A nanobody against the KEOPS complex Pcc1-like subunit

The target was the KEOPS complex Pcc1-like subunit from Metallosphaera.

Target sequence: MIQRIRLEISTENPSEILNAIQVDNVELPEGMTIKMKENEKGVEIIVEMRYTDPRSILTLRNTVDEILEHVEMLERVLKSDSKL

Starting nanobody, numbered sequentially along the chain: EVQLVESGGGVVQPGGSLRLSCAASGFDFSRYTLYWYRQAAGIERELIASIDSDGDTNYVDSVKGRFTISRDNSENTMYLQMNSLRAEDTGLYYCARPLFGAKVFDNIGYIPKLYWGQGTLVTVSS

Predicted structure:
């Protein structure tokens, strides 16, 4: 069974977000994949995890929480730069 | 400061109507998906409606056709028009926004981290 969370992120900085998340993808948990693409409204991120036991759900949730926290931090920094 | 302030709750008879408001401040309102949740006594909060930044709406089956979510980005305010109210609609109604303005779709019951308002009480009784 494939567990999936799809994120649609509205942003003016899609390339910066993709680059930051791509660096983090090097050390993915076993059975997890992350697919990302830019679209007209921003970025789409699909995180998939093969179900093996209840812990795989927790791993998927934690990874998505970390992605969103990282995106929030990046967007805050990038908005500060745009004001300069 | 992120702030969400609900208002418009009250006591109404079955079949009646109420309009709830959620006044927002401290963030770029137009970029966020917004939610209405409700909580009956002894039950966990349940999502009842959402409206995204494009104005697209979703409802749970129990409120479809009776409740209408809307937003006015010029006033930084979200609304919930509640018609044909029933006793089971009694509860504390909360507005919420996600930690970040991402739309989330999943098959595992993922609940994003949310900022919450304080809630407004709706009582439907004869």
């Amino acid at each position: 069974m494939i567990q999936r969370i799809r994120l649609e992120i509205s942003t003016e900085n899609p390339s910066e977000i993709l680059n930051a998340i791509q660096v983090d993808n090097v050390e993915l948990p076993e059975g997890m994949t992350i697919k990302m693409k830019e679209n007209e409204k921003g970025v789409e991120i699909i995180v998939e995890m093969r179900y093996t036991d209840p812990r795989s759900i927790l791993t998927l949730r934690n990874t998505v929480d970390e992605i969103l926290e990282h995106v929030e931090m990046l967007e805050r920094v990038l908005k500060s730069d745009s004001k300069l | 400061e992120v702030q969400l302030v609900e208002s418009g709750g009250g006591v109404v008879q079955p079949g009646g109507s109420l309009r709830l408001s959620c006044a927002a401040s401290g963030f770029d309102f137009s970029r966020y998906t917004l939610y209405w949740y409700r909580q009956a006594a002894g039950i966990e909060r349940e999502l009842i409606a959402s409206i995204d930044s494009d104005g697209d709406t979703n409802y749970v089956d129990s409120v479809k056709g009776r409740f209408t979510i809307s937003r006015d980005n010029s006033e930084n305010t979200m609304y919930l028009q509640m018609n044909s109210l029933r006793a089971e609609d009694t509860g504390l109604y909360y507005c919420a926004r996600p930690l970040f303005g991402a739309k989330v779709f999943d098959n595992i019951g993922y609940i994003p981290k949310l900022y919450w308002g304080q809630g407004t009480l709706v009582t439907v009784s004869s």

All structures and outcomes here were computed, so each gain or loss in binding is a prediction and not a measurement.

Round 1 made the change D106Y in the nanobody's CDR3 loop, and predicted affinity fell sharply. In the starting design, which served as the first baseline, Asp106 lay against target Ile5. With tyrosine there, the nanobody could not be placed reliably on the target, leaving no new contacts to compare. The large ring may not have fitted, or the aspartate may have helped to shape the loop. Asp106 was retained.

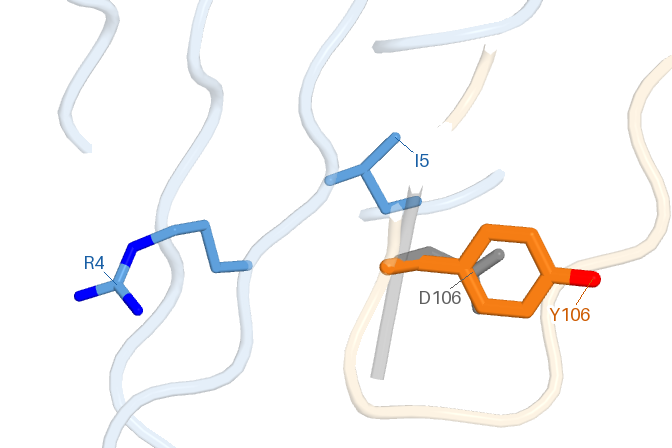
D106Y near target Arg4 and Ile5, with the old side chain in gray, the new one in orange and target residues in blue. Throughout, dashed lines are the polar contacts of just the one model drawn; the description keeps to bonds found in a majority of the models.

In round 2, A102Y was predicted to be neutral. Binder Ala102 had only grazed target Glu8, Ile9 and Leu68, whereas the tyrosine rested on target Ile9, Leu68 and Val71 and hydrogen-bonded to Glu72. Meanwhile, binder Phe100 traded its contacts with target Ile9, Val71 and Glu75 for Leu68 and Glu69. The two rings seem to have competed for the same surface, which could explain the lack of a net gain. The baseline was unchanged.

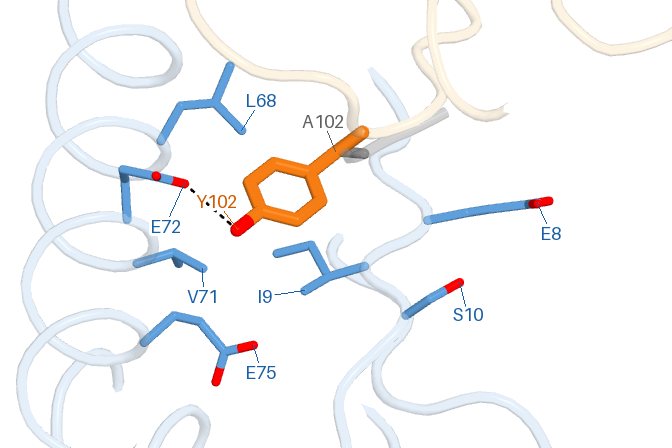
A102Y among target Ile9, Leu68, Val71 and Glu72.

Round 3 combined N107L with G109S, and the variant was much less likely to bind, by the model. Binder Asn107 had touched target Gln3, hydrogen-bonded to the backbone of target Ile2 and Arg4, and paired its own backbone with that of Arg4. Binder Gly109 had scarcely reached target Arg61. No dependable binding arrangement emerged for the variant. Leucine cannot form side-chain hydrogen bonds, and serine allows fewer backbone conformations than glycine, so either change could have been responsible. Both were discarded.

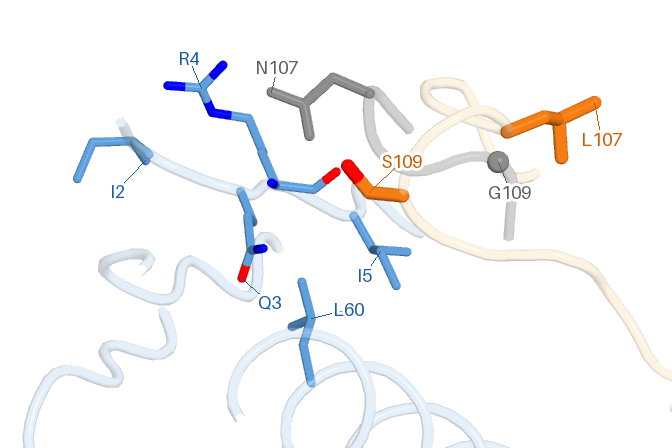
N107L and G109S, superimposed on the baseline's pose, with target Ile2, Gln3, Arg4, Ile5 and Leu60.

Round 4 paired F100L with G101I and gave a far better predicted binder. Phe100 had contacted target Ile9, Val71, Glu72 and Glu75; the smaller leucine gave up Glu75 but reached Leu68. Gly101 had made little contact, while Ile101 lay against target Ser10 and formed a backbone hydrogen bond with it. Elsewhere, binder Ala102 settled against target Ile9, binder Tyr110 added packing with target Asp65, and binder Tyr115 hydrogen-bonded to target Glu72.

Isoleucine favors an extended backbone much more than glycine does, so it plausibly lengthened the pairing that CDR3 already made with the target strand at Arg4, Arg6 and Glu8. The benefit could not be assigned to either change alone, however, and both entered the new baseline.

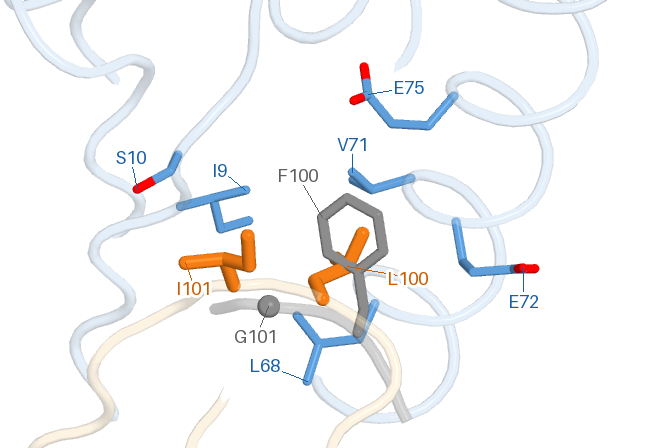
F100L and G101I with target Ile9, Ser10, Leu68, Val71 and Glu72.

The changes of round 5, F105Y and N107D, were predicted to be tolerated, with no clear gain. Like the phenylalanine, Tyr105 lay across target Arg6 and Glu8 and kept the backbone hydrogen bond to Arg6. Asp107 retained a hydrogen bond to the backbone of target Arg4 but lost the asparagine's other contacts. Unless opposing effects cancelled, neither the added hydroxyl nor those lost contacts mattered much. The baseline remained that of round 4.

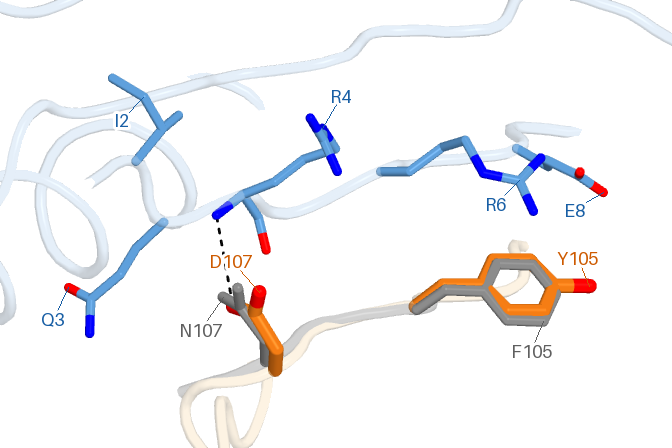
F105Y and N107D beside target Ile2, Gln3, Arg4, Arg6 and Glu8.

With A102I in round 6, predicted affinity rose. Alanine had packed against target Ile9 alone, while isoleucine also reached Leu7 on the target strand and Leu68 on the helix. Binder Leu100 lost its contact with target Leu68, and binder Tyr115 its hydrogen bond to target Glu72, but filling the hydrophobic space between strand and helix apparently outweighed these losses. A branched aliphatic group may suit this space better than the tyrosine of round 2, although that was tested with different neighbors. Ile102 joined the baseline.

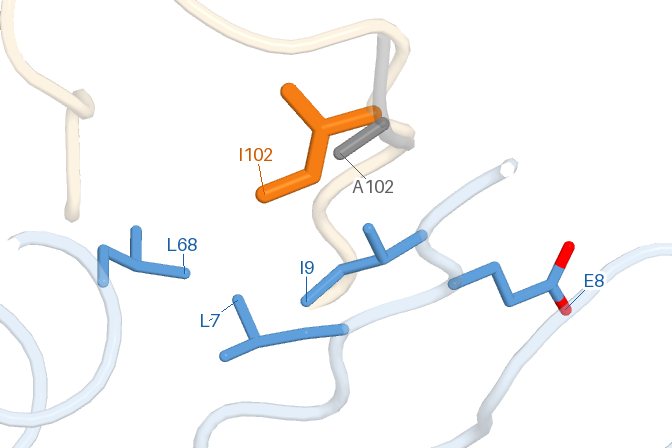
A102I with target Leu7, Glu8, Ile9 and Leu68.

Round 7 introduced I101Y and K103N, which together were predicted to be strongly deleterious. The backbone hydrogen bonds from these positions to target Ser10 and Glu8 survived, and binder Leu100 regained target Leu68, but Tyr101 no longer packed against Ser10. These small differences do not explain so large a fall. Removing lysine's positive charge near target Glu8 may have contributed, though no salt bridge had been modelled there. Neither change was kept.

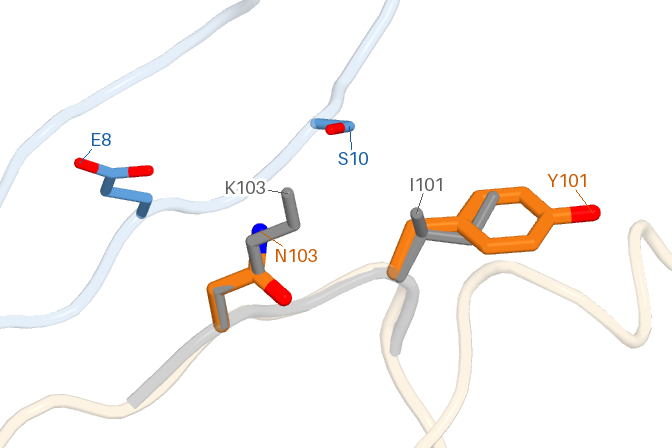
I101Y and K103N alongside target Glu8 and Ser10.

In round 8, I101R with Y110N produced a poorer predicted binder. Arg101 preserved the contacts with target Ser10, added another hydrogen bond to its backbone and formed a salt bridge with target Glu12. Tyr110 had covered target Ile5, Arg61, Val64, Asp65 and Leu68 and hydrogen-bonded to Asp65, whereas Asn110 only touched Ile5 and hydrogen-bonded to Arg61. Binder Ile108 also lost target Ile57 and Leu60, although binder Leu99 and Leu100 gained contacts on the helix. The lost packing around position 110 probably cost more than the new contacts supplied, and the baseline stood.

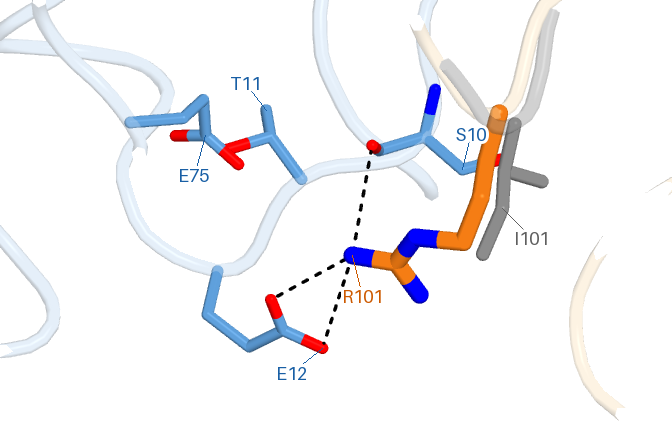
I101R near target Ser10, Thr11, Glu12 and Glu75.

Round 9 tested I101L, and predicted affinity held steady. Leucine reproduced both the packing and the backbone hydrogen bond with target Ser10, and binder Leu100 picked up target Leu68. The exact branching of the side chain at 101 therefore seemed unimportant, at least between these two isomers. Ile101 stayed in the baseline.

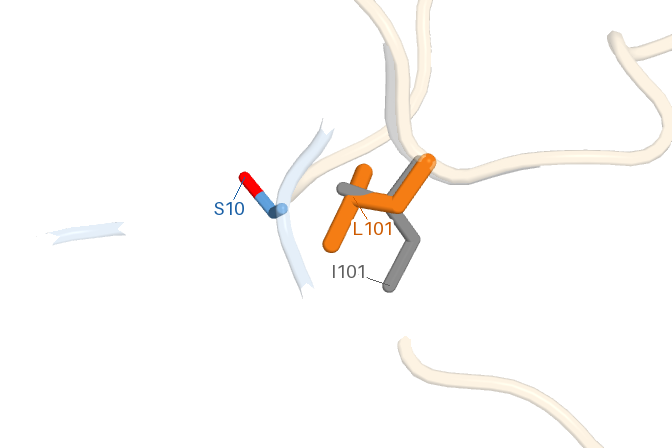
I101L next to target Ser10.

Round 10 brought together I101Y and I102K, a pair predicted to be severely damaging. Tyr101 lost the hydrogen bond and packing with target Ser10 and merely brushed Glu8. Lys102 formed a backbone hydrogen bond with target Glu8 and still touched Ile9, but no longer reached Leu7 or Leu68. Contacts shifted elsewhere too: binder Arg97 gained a salt bridge to target Glu72, while binder Tyr110 lost target Leu68. A charged side chain is a likely mismatch for the hydrophobic space at 102, but Tyr101 had also featured in the large fall of round 7, so the cause may have been shared. Both changes were dropped.

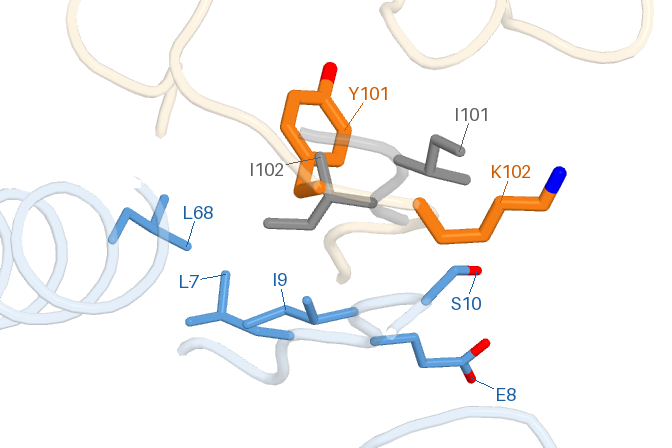
I101Y and I102K with target Leu7, Glu8, Ile9, Ser10 and Leu68.

The change in round 11, L99D, was predicted to be beneficial. Leu99 had rested against target Glu72, which the aspartate hardly touched. Binder Leu100 recovered its contact with target Leu68, and binder Ile108 lost its contact with target Ile57. The contacts offer no clear explanation, particularly as the change put a negative charge near a glutamate. A shorter, polar residue may have let the adjoining part of the loop settle more favorably. Asp99 was carried forward into the baseline.

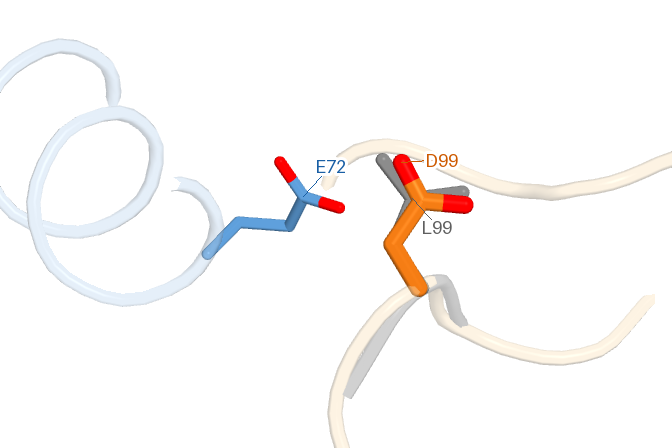
L99D beside target Glu72.

Round 12 made the change I102H, and predicted affinity fell steeply. Histidine kept the contact with target Ile9 but lost Leu7 and Leu68, just as lysine had. Because this change was made alone, it showed directly how sensitive the prediction was to position 102. A flat, polar ring is presumably a poor substitute for an aliphatic group among these nonpolar side chains. The baseline kept Ile102.

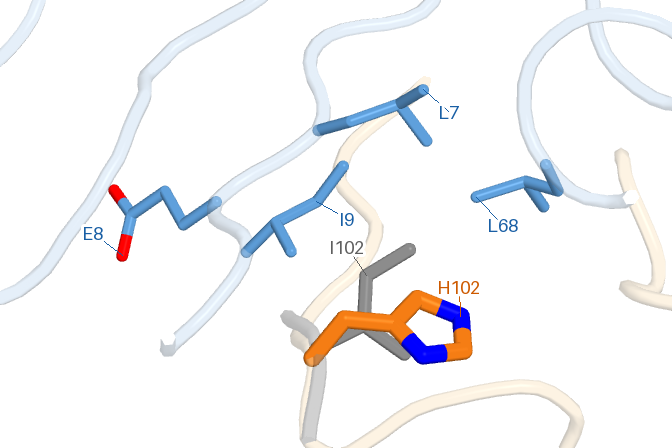
I102H among target Leu7, Glu8, Ile9 and Leu68.

In round 13, N107D on its own was predicted to be neutral. The asparagine's hydrogen bonds to target Ile2 and Arg4 and its packing against Gln3 disappeared, leaving Asp107 in only marginal contact with Arg4. Binder Asp99 also came up against the like-charged target Glu72. As in round 5, the polar contacts at 107 appeared dispensable, perhaps because water can readily replace hydrogen bonds near the end of a chain. The change was not adopted.

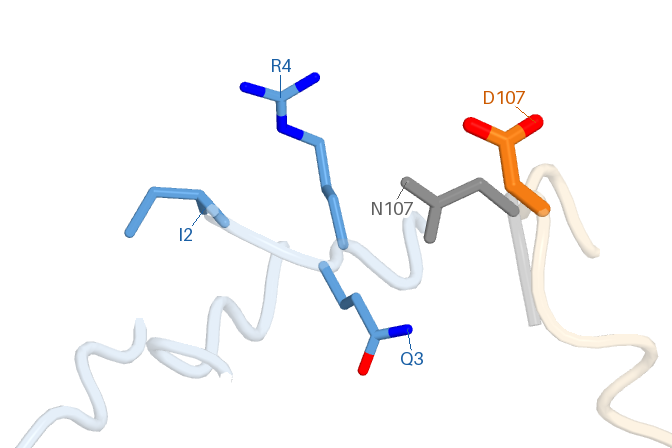
N107D near target Ile2, Gln3 and Arg4.

After F105L in round 14, the nanobody was less likely to bind, by the model. Leucine maintained the backbone hydrogen bond and packing with target Arg6 but did not reach Glu8. Alternate residues of a strand point the same way, and a broad ring, whether phenylalanine or the tyrosine of round 5, seemed better able to span these two side chains. Phe105 was retained.

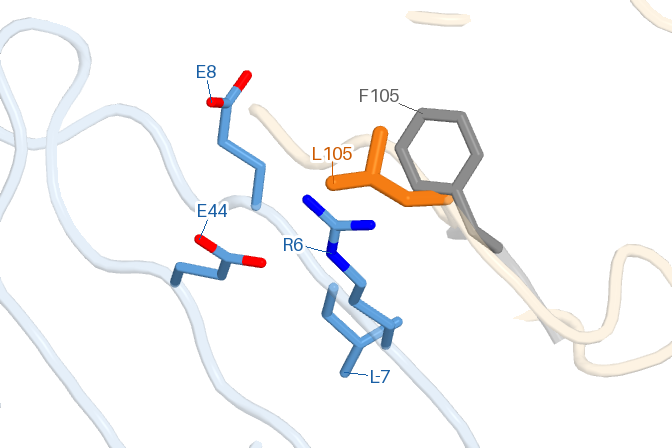
F105L with target Arg6, Leu7, Glu8 and Glu44.

Round 15 combined K103Y and F105R, and the pair was predicted to be deleterious. Both positions kept their backbone hydrogen bonds, Tyr103 added packing against target Glu8, and binder Ile108 gained target Arg61. Arg105, however, lost the contact with Glu8 and placed its positive charge close to target Arg6. Repulsion and the loss of the ring at 105 would be consistent with round 14, though removing Lys103 may also have mattered. The baseline did not change.

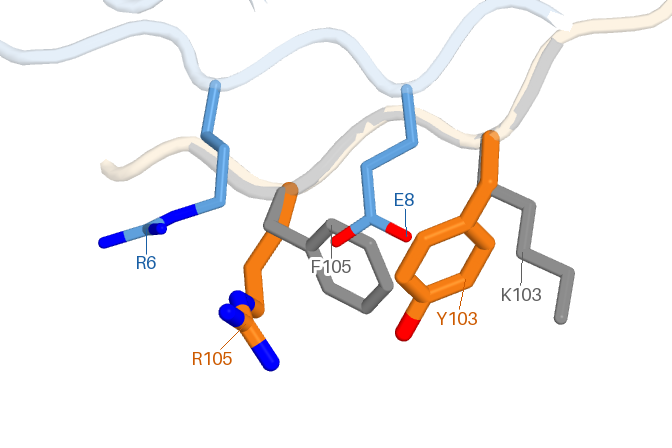
K103Y and F105R alongside target Arg6 and Glu8.

N107T, in round 16, left the nanobody about as likely to bind, by the model. Threonine preserved the hydrogen bonding to the backbone of target Arg4, lost that to Ile2 and formed a hydrogen bond with Gln3. Binder Ile108 regained target Ile57, and binder Asp99 moved close to target Glu72. Asparagine, aspartate and threonine had thus fared alike despite different contacts, suggesting that a small polar residue was sufficient here. Asn107 remained.

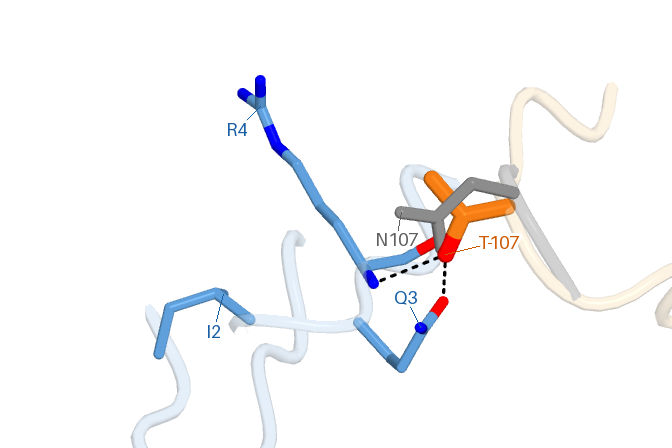
N107T beside target Ile2, Gln3 and Arg4.

Round 17 tested Y110N alone and yielded a much poorer predicted binder. Asn110 still touched target Ile5, Arg61 and Val64 and hydrogen-bonded to Asp65, and it added a bond to the backbone of Arg61. It lacked the tyrosine's packing against Asp65 and Leu68, however. The losses extended along the loop: binder Leu100 left target Leu68, binder Ile102 left target Leu7, and binder Asn107 lost its bond to target Ile2.

The ring therefore seemed to help seat the whole loop in a way that hydrogen bonds could not replace. The milder fall in round 8 might reflect some compensation by Arg101, but the two baselines differed. Tyr110 was kept.

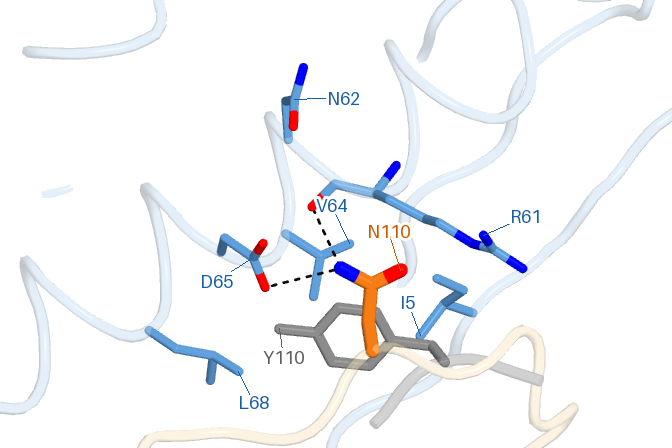
Y110N with target Ile5, Arg61, Val64, Asp65 and Leu68.

In round 18, L100I was predicted to be tolerated, without advantage. Isoleucine held on to target Val71 and Glu72 but not Leu68, while binder Ile108 regained target Ile57. Contact between position 100 and Leu68 had come and gone in earlier rounds without tracking the outcome, so it was probably not decisive. Leu100 stayed.

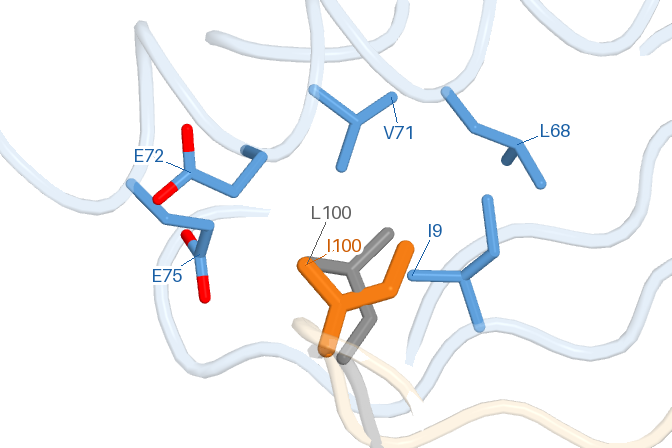
L100I among target Ile9, Leu68, Val71, Glu72 and Glu75.

The best design overall was the baseline established in round 11, carrying L99D, F100L, G101I and A102I. It was a far better predicted binder than the starting nanobody, and its interface was modelled with confidence.

Final sequence: EVQLVESGGGVVQPGGSLRLSCAASGFDFSRYTLYWYRQAAGIERELIASIDSDGDTNYVDSVKGRFTISRDNSENTMYLQMNSLRAEDTGLYYCARPDLIIKVFDNIGYIPKLYWGQGTLVTVSS

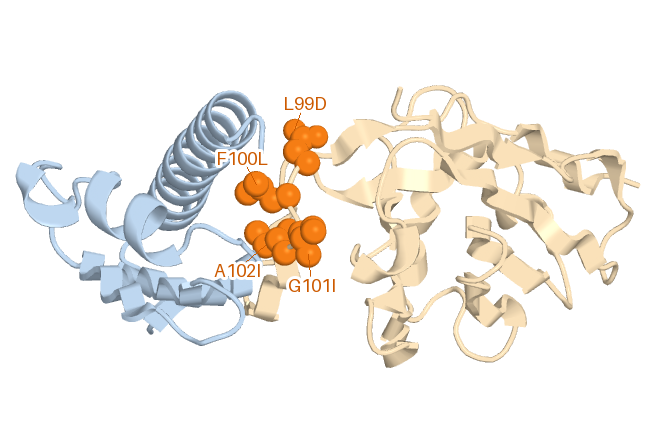
The whole final complex, with the target in pale blue, the nanobody in pale orange and the side chains that differ from the start as orange spheres.

The predictions favored a CDR3 that ran along the target's first strand, with the backbone of binder residues 101, 103, 105 and 107 hydrogen-bonded to target Ser10, Glu8, Arg6 and Arg4, respectively. The clearest side-chain preferences were for isoleucine at 102, between target Leu7, Ile9 and Leu68; tyrosine at 110, across target Ile5 and the helix from Arg61 to Leu68; and an aromatic ring at 105, over target Arg6 and Glu8. Leucine or isoleucine served at 100 and 101, small polar residues served at 107, and aspartate was preferred to leucine at 99. Binder Val104 and Ile108 supplied further hydrophobic contact but were never varied.

The predictions disfavored histidine at 102, leucine at 105, tyrosine in place of Asp106, and asparagine at 110. Tyrosine at 101, lysine at 102, replacement of Lys103, arginine at 105, and leucine at 107 with serine at 109 also warrant caution, although each was seen only as part of a paired change. Overall, the modelled target favored continuous backbone pairing supported by well-fitted nonpolar packing, and extra hydrogen bonds or salt bridges did not make up for losing that packing.